Editing a nanobody against a nuclear transport factor 2 family protein

The surface covered by the nanobody comprised helical segments, an adjoining strand and nearby loops of a nuclear transport factor 2 family protein from Actinomycetota. All structures and effects on binding were computed, and none was measured.

Target sequence: MTRVRAESSGGAMDPQKVLALCREHAGAEAEYDVERVLATLVAQPRFEFFPLRKHITGRASIEKFYREQYPKFGPTVAGYEVIGEWTNEIAALQEYTIDVTEADGSTTRYYVISMMPGDDETGLLTGERLYCDEGFVRALLGPLFDLLQPIV

Starting nanobody: QVQLVETGGGLVQAGGSLRLSCAASGSTSRIALNGWFRQAPGKEREFVATIIKSSGSTYYADSVKGRFTISRDNGKNMVYLQMHSLKPEDTAIYYCAALVVDYSSGLRKKSYWGQGTQVTVSS

In silico complex, binder last:
């Protein structure tokens, strides 16, 4: 006799649905379609940055990033390539390289793992957890870097 | 592959106007956004303006808001930077950029840049 999660809503999503959400989120970002990006996220999404151990949380803050900063970052991307992708019932991961043209004209290659956890109650992503160099976080967030909050 | 060519730079007195043009050629259907950057002598390159191809949404550096307008003619693959109320501080080489997105073998992004056009604003 098992009381194993009889309901699919018991804290797990279909891995293919999590992957599809992750791909929709990344594709919407690539098209700079803020409404499509936000539609993949729960009402109070959270973006976390490691090993920095800081975050931005909340719809208002995340929307400000996508509307005001992310399009300014976009043209500085000299190259970007997803080099690995994984999924399970909890999260999808994308490993990518991104070449950023710095203010001095030099190009830095960053290696990033972006984990996007799913929320089985809403069928949406709770946010992103990025494992990456602090230099990339500074480039991505620009002035918003100073608004990051510590993860306690 | 995308090639970008800027035109329209020149010498103008403070308070004057100029319109920069950026002609895009090659595989232009995958451009997701266009941008303008500038670099003054002895300074780092700085962001000026961005326009999203699909929505037409525009974004500006604080130093140029209200004075500069970026626009795009999708039918001609042209991007423009209309500059008004020019100041000596606007003197720089202006570069246009395009971010290209490619889905054919997974998501890839690459930016292309023009050679730049000189804008000189005399007092």
């Amino acid at each position: 006799m098992t009381r194993v999660r009889a309901e699919s809503s018991g804290g797990a999503m279909d891995p293919q649905k999590v992957l599809a959400l992750c791909r929709e989120h990344a594709g919407a970002e690539a098209e700079y379609d803020v409404e499509r990006v936000l539609a993949t996220l729960v009402a109070q999404p959270r973006f976390e940055f490691f090993p920095l151990r800081k975050h931005i949380t909340g719809r208002a803050s995340i929307e400000k990033f996508y509307r005001e900063q992310y399009p300014k970052f976009g043209p500085t991307v000299a190259g970007y390539e997803v080099i690995g992708e994984w999924t399970n019932e909890i999260a999808a991961l994308q490993e990518y390289t991104i070449d950023v043209t710095e203010a001095d004209g030099s190009t830095t290659r960053y290696y990033v793992i972006s984990m996007m956890p799913g929320d089985d109650e809403t069928g949406l992503l709770t946010g992103e957890r990025l494992y990456c160099d602090e230099g990339f976080v500074r480039a991505l967030l620009g002035p918003l870097f100073d608004l990051l909050q510590p993860i306690v | 592959q995308v090639q970008l060519v800027e035109t329209g730079g020149g010498l103008v007195q403070a308070g004057g106007s100029l319109r920069l043009s950026c002609a895009a050629s090659g595989s232009t259907s995958r451009i997701a956004l266009n941008g303008w950057f500038r670099q003054a002598p002895g300074k780092e390159r700085e962001f000026v303006a961005t326009i999203i191809k699909s929505s037409g949404s525009t974004y500006y550096a604080d130093s140029v808001k209200g004075r500069f307008t970026i626009s795009r003619d999708n039918g001609k693959n042209m991007v423009y930077l209309q500059m008004h109320s020019l100041k000596p501080e606007d003197t720089a080489i202006y570069y246009c950029a395009a971010l290209v997105v490619d889905y054919s073998s997974g998501l890839r992004k690459k930016s292309y840049w023009g050679q730049g056009t000189q804008v000189t604003v005399s007092s």

Residues were numbered sequentially along each chain, without an antibody scheme. Each mutant was built on the current lead, initially the starting nanobody, and compared with it. All edits were to the binder.

The first mutant was Leu107→Phe + Lys109→Phe, in CDR3. Both original residues lay against target Ala30 and Tyr80, and the lysine hydrogen-bonded to target Tyr70. By the model's reckoning, it was a far weaker binder. No reliable pose emerged; two adjacent rings may have crowded the site.

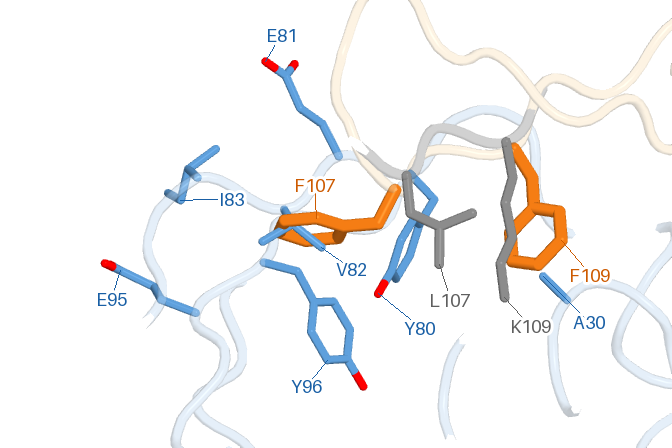
Leu107→Phe + Lys109→Phe, overlaid on the earlier pose near target Ala30 and Tyr80, with old side chains gray, new ones orange and target residues blue. The close-ups each come from a single predicted structure, whose polar contacts are dashed; the discussion ignores those that don't recur across predictions.

Arg108→Ser + Lys109→Phe + Lys110→Arg altered a stretch where Arg108 formed a salt bridge with target Glu81 and Lys110 grazed the target's strand. Put simply, the binder was predicted to stick about as tightly as before. Phe109 rested on target Ala30, Val77 and Tyr80, and Arg110 on Ala78, perhaps offsetting the lost polar bonds.

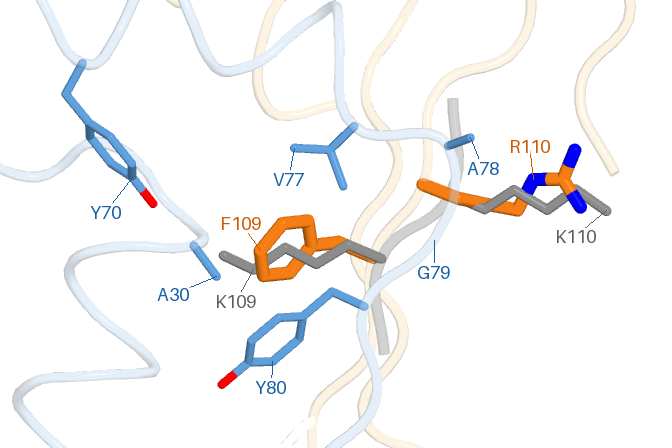
Lys109→Phe + Lys110→Arg beside target Ala30, Val77, Ala78 and Tyr80.

Leu107→Ile + Ser111→Glu replaced the leucine covering target Ala26, Ala30 and Tyr80, and a serine hydrogen-bonded to the backbone of target Pro75 and Val77. Incorporating them sharply reduced predicted affinity. The complex could not be placed confidently, although a carboxylate would plausibly be unwelcome among backbone carbonyls.

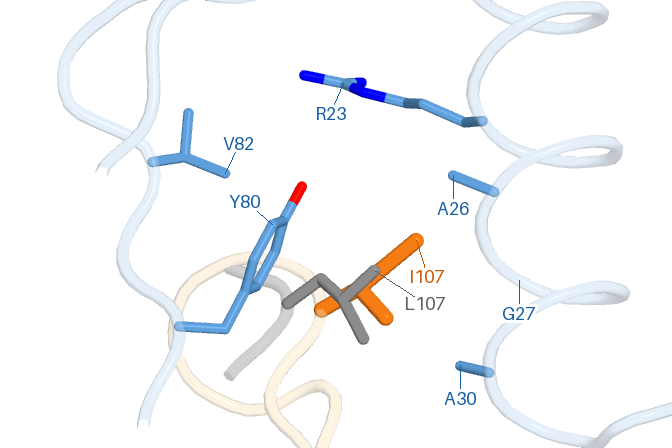
Leu107→Ile beside target Ala26, Ala30 and Tyr80.

Leu99→Lys + Tyr103→Asp changed CDR3 residues that had, respectively, packed against target Tyr32, Gly74 and Val77 and hydrogen-bonded to target Glu31. Computed affinity fell steeply relative to the current lead. No dependable pose was found. Lysine may have buried a charge, or aspartate repelled Glu31.

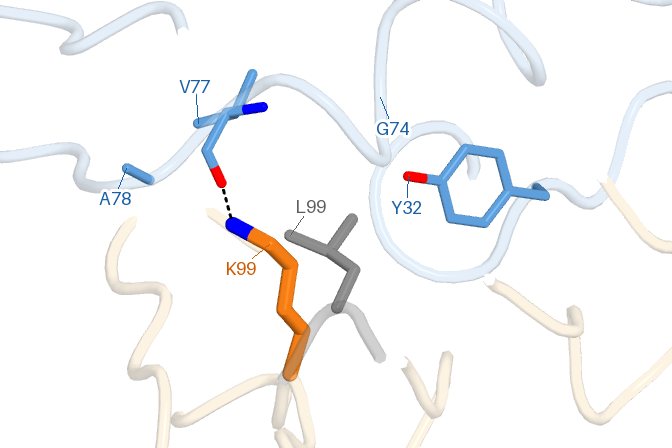
Leu99→Lys beside target Tyr32, Gly74 and Val77.

Leu99→Val + Arg108→Ser shortened the same leucine and the arginine paired with target Glu81. The model judged this a stronger binder, and it became the current lead. Val99 met target Tyr32, Gly74 and Pro75, while binder Ser111 gained a hydrogen bond to the Gly74 backbone. The smaller hydrophobe possibly let CDR3 settle closer, despite the missing salt bridge.

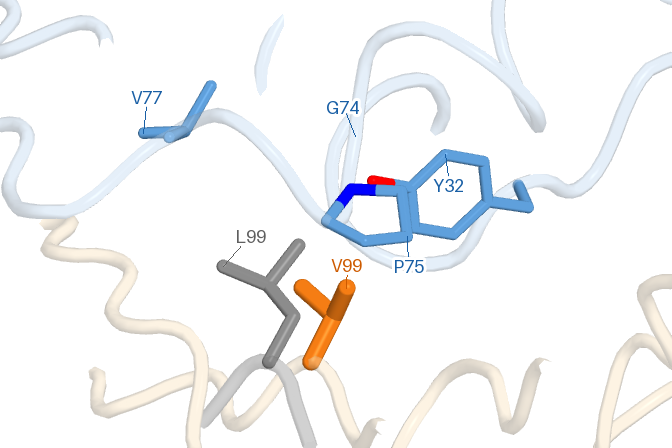
Leu99→Val beside target Tyr32, Gly74, Pro75 and Val77.

Ala32→Leu + Tyr59→Val + Val99→Arg spanned all three CDRs. Binder Ala32 and Val99 had touched target Tyr32, and Tyr59 had covered target Arg67, Glu68 and Pro71. The mutant was expected to stick less tightly. Arg99 bonded to the target's Val77 backbone, but Val59 reached only Glu68, and binder Val101, Tyr103 and Leu107 lost contacts, suggesting that added bulk had displaced CDR3.

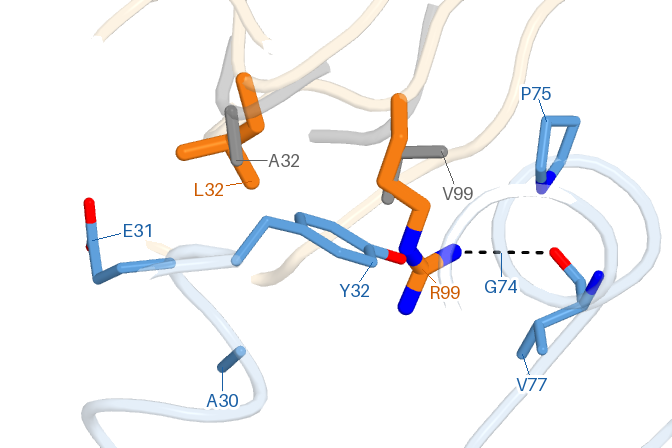
Val99→Arg + Ala32→Leu beside target Glu31, Tyr32 and Val77.

Val99→Asp + Ser108→Asp + Lys109→Phe replaced the valine on target Tyr32, a serine skimming target Glu81 and the lysine on target Tyr80. These edits greatly lowered modelled affinity, leaving no credible pose. Phe109 had been tolerated earlier, so suspicion fell on the aspartates, particularly the one facing a nonpolar patch at 99.

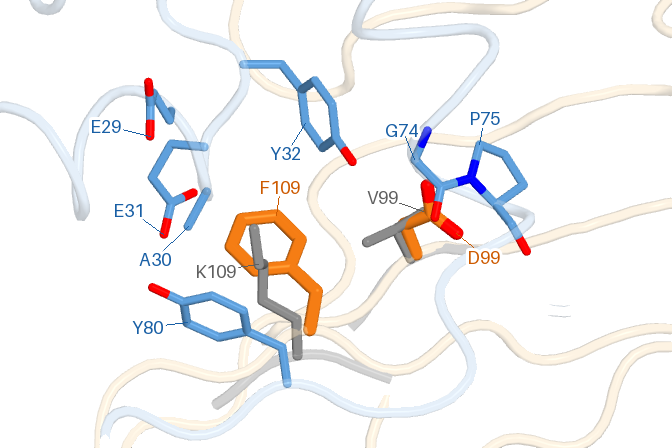
Lys109→Phe + Val99→Asp, overlaid on the earlier pose near target Ala30, Tyr32 and Tyr80.

Val101→Ile + Ser108→Arg enlarged a CDR3 valine resting on target Ala30 and restored the arginine. Predicted affinity was essentially maintained. Ile101 extended to target Glu31 and the Glu81 salt bridge returned. That bridge thus seemed worth little, implying that Val99 had driven the earlier gain.

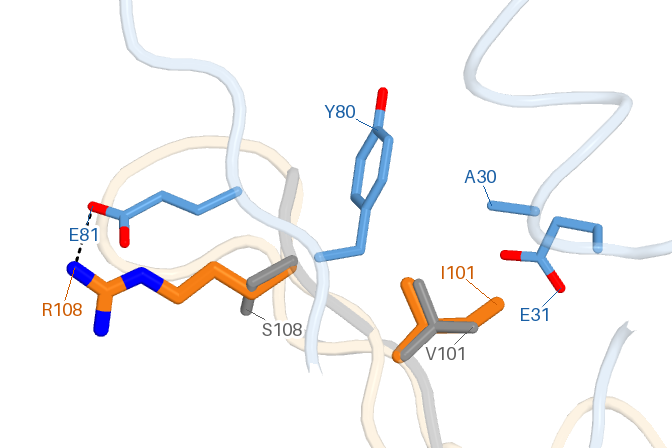
Val101→Ile + Ser108→Arg beside target Ala30, Glu31 and Glu81.

Ser108→Glu + Ser111→Ala exchanged the lightly engaged serine and the one bonded to the backbone of target Gly74, Pro75 and Val77. By the model's estimate, this binder was about as good as the current lead. Glu108 scarcely met the target. Ala111 kept the main-chain bond to Val77 and packing on Pro75, so small size apparently mattered more than the hydroxyl.

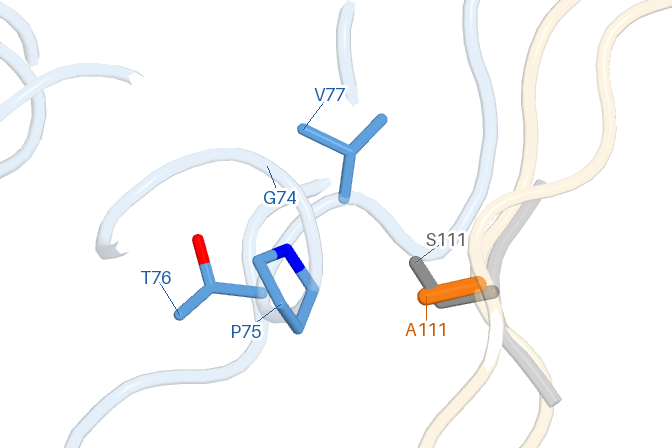
Ser111→Ala beside target Gly74, Pro75 and Val77.

Tyr59→Gly + Val101→Ser removed the CDR2 ring from target Arg67, Glu68 and Pro71 and put a hydroxyl beside target Ala30. The predicted grip was much as before. Gly59 made no lasting contact, but Ser101 hydrogen-bonded to the Ala30 backbone. Either that compensated, or the ring had contributed little.

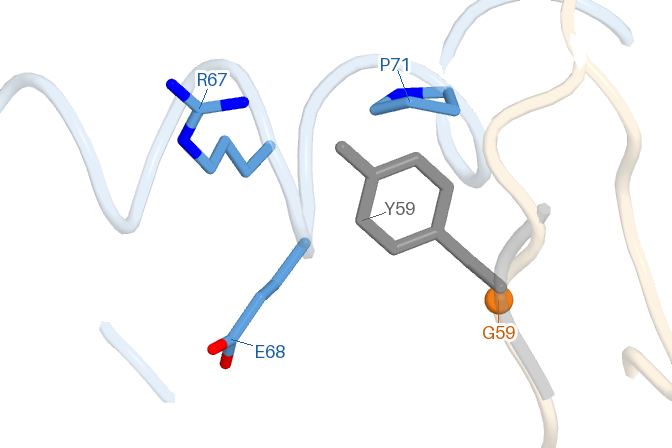
Tyr59→Gly beside target Arg67, Glu68 and Pro71.

Val101→Leu + Ser108→Thr enlarged the residues beside target Ala30 and Glu81. Incorporating them hardly altered computed affinity. Leu101 added contact with target Glu31, while binder Val99 lost target Tyr32 and Thr108 stayed peripheral. Both edited positions appeared permissive.

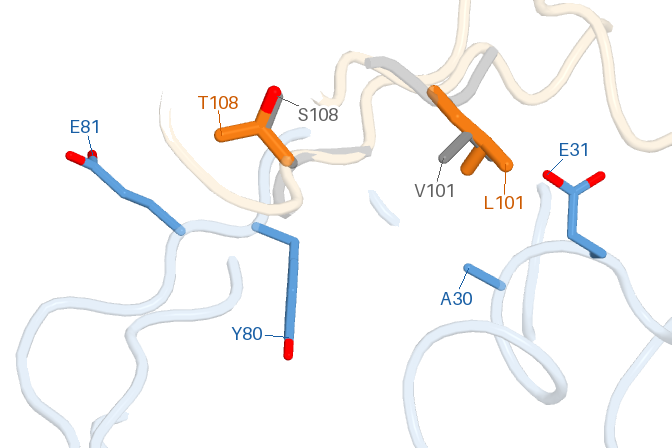
Val101→Leu + Ser108→Thr beside target Ala30, Glu31, Tyr80 and Glu81.

Tyr59→Trp + Leu107→Met + Ser111→Tyr changed the residues on target Pro71, Ala26 and Pro75, respectively. Predicted affinity dropped far below the current lead's. Without a trustworthy pose the cause was uncertain, but tyrosine probably could not fit where serine had nestled against the target backbone.

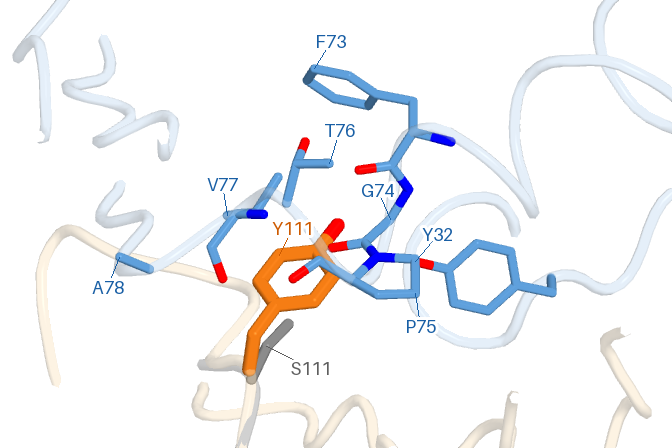
Ser111→Tyr, overlaid on the earlier pose near target Gly74, Pro75 and Val77.

Lys109→Phe + Lys110→Arg revisited the lysines that had bonded to target Tyr70 and brushed target Val77 and Ala78. The model rated this a stronger binder, making it the current lead. Phe109 packed against target Ala30, Val77 and Tyr80 and retained the backbone bond to Tyr80. Arg110 made only glancing contact, so the ring was the likelier contributor. The same pair had given no net gain alongside Ser108 when position 99 was leucine, suggesting a dependence on Val99.

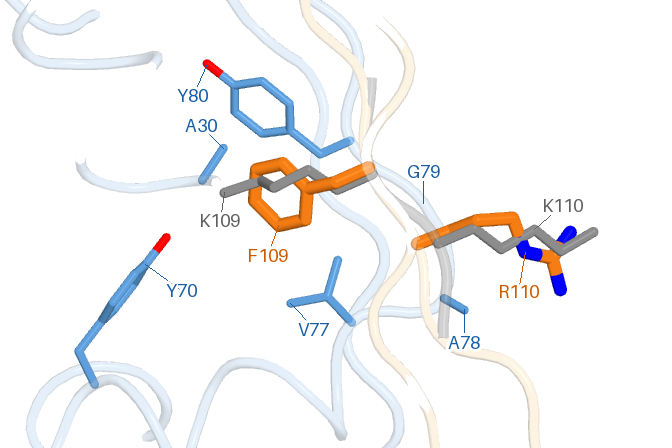
Lys109→Phe + Lys110→Arg beside target Ala30, Tyr70, Val77 and Tyr80.

Val99→Gly + Val101→Ile altered the valines on target Tyr32, Gly74 and Pro75 and on target Ala30. The binder was predicted to hold far less tightly. Gly99 lost steady contact, and binder Trp113 lost its hydrogen bond to target Pro75. Since Ile101 had been tolerated, the vacancy at 99 was the probable cause.

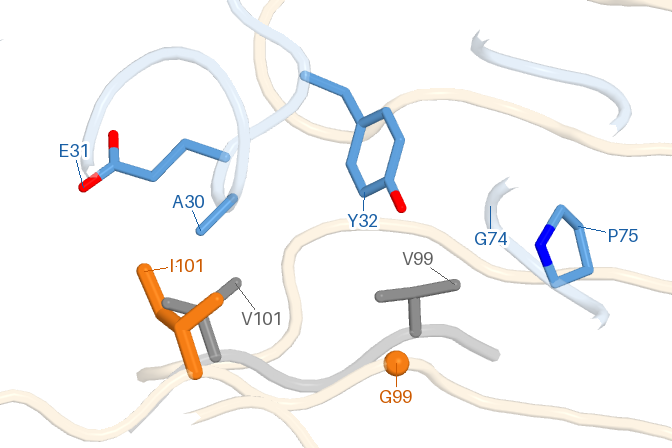
Val101→Ile + Val99→Gly beside target Ala30, Tyr32, Gly74 and Pro75.

Ile52→Thr + Tyr59→Ile + Ser105→Gly changed the CDR2 residues then touching target Tyr32 and target Glu68 and Lys72, plus a CDR3 serine with no stable contact. Together they raised predicted affinity and were kept. Thr52 stayed on Tyr32, Ile59 added target Pro71, and binder Ser54 newly bonded to the Tyr32 backbone and touched target Asp33. Gly105 remained unengaged. CDR2 may have seated more closely, but no single edit could be credited.

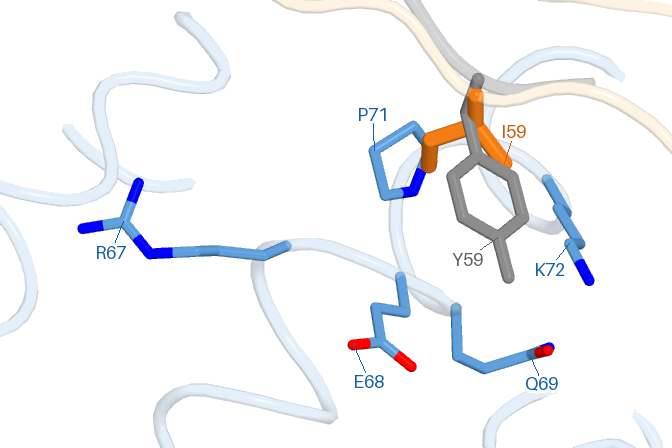
Tyr59→Ile beside target Glu68, Pro71 and Lys72.

This mutant was the best overall, with a confidently modelled interface and far stronger predicted binding than the start. It carried Ile52→Thr + Tyr59→Ile + Leu99→Val + Ser105→Gly + Arg108→Ser + Lys109→Phe + Lys110→Arg.

Final nanobody: QVQLVETGGGLVQAGGSLRLSCAASGSTSRIALNGWFRQAPGKEREFVATITKSSGSTIYADSVKGRFTISRDNGKNMVYLQMHSLKPEDTAIYYCAAVVVDYSGGLSFRSYWGQGTQVTVSS

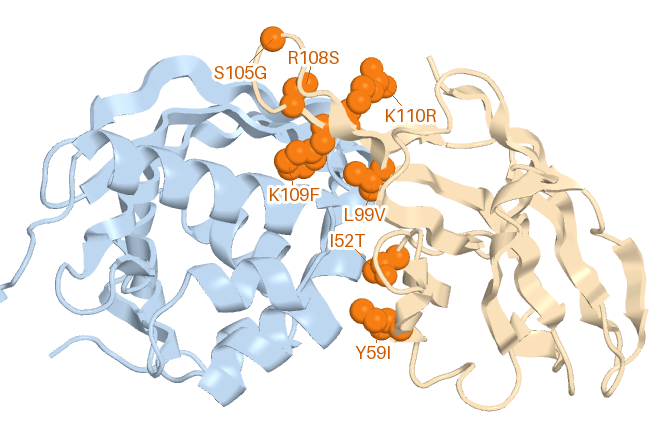
The whole final complex, with the target pale blue, the binder pale orange and side chains differing from the start as orange spheres.

The predictions favored compact nonpolar packing, supported by backbone hydrogen bonds to target Val77 and Tyr80. Binder position 99 was best served by valine against target Tyr32, Gly74 and Pro75. The patch around target Ala30 and Tyr80 suited Leu107 beside Phe109, the latter accompanied by Arg110. Position 111 appeared to need serine or alanine, and Thr52 with Ile59 suited CDR2, whereas 101 and 108 accepted varied side chains. The changes to avoid were charge or glycine at 99, bulk or charge at 111 and, less certainly, replacement of Leu107 or Tyr103, although each was tested only alongside other edits.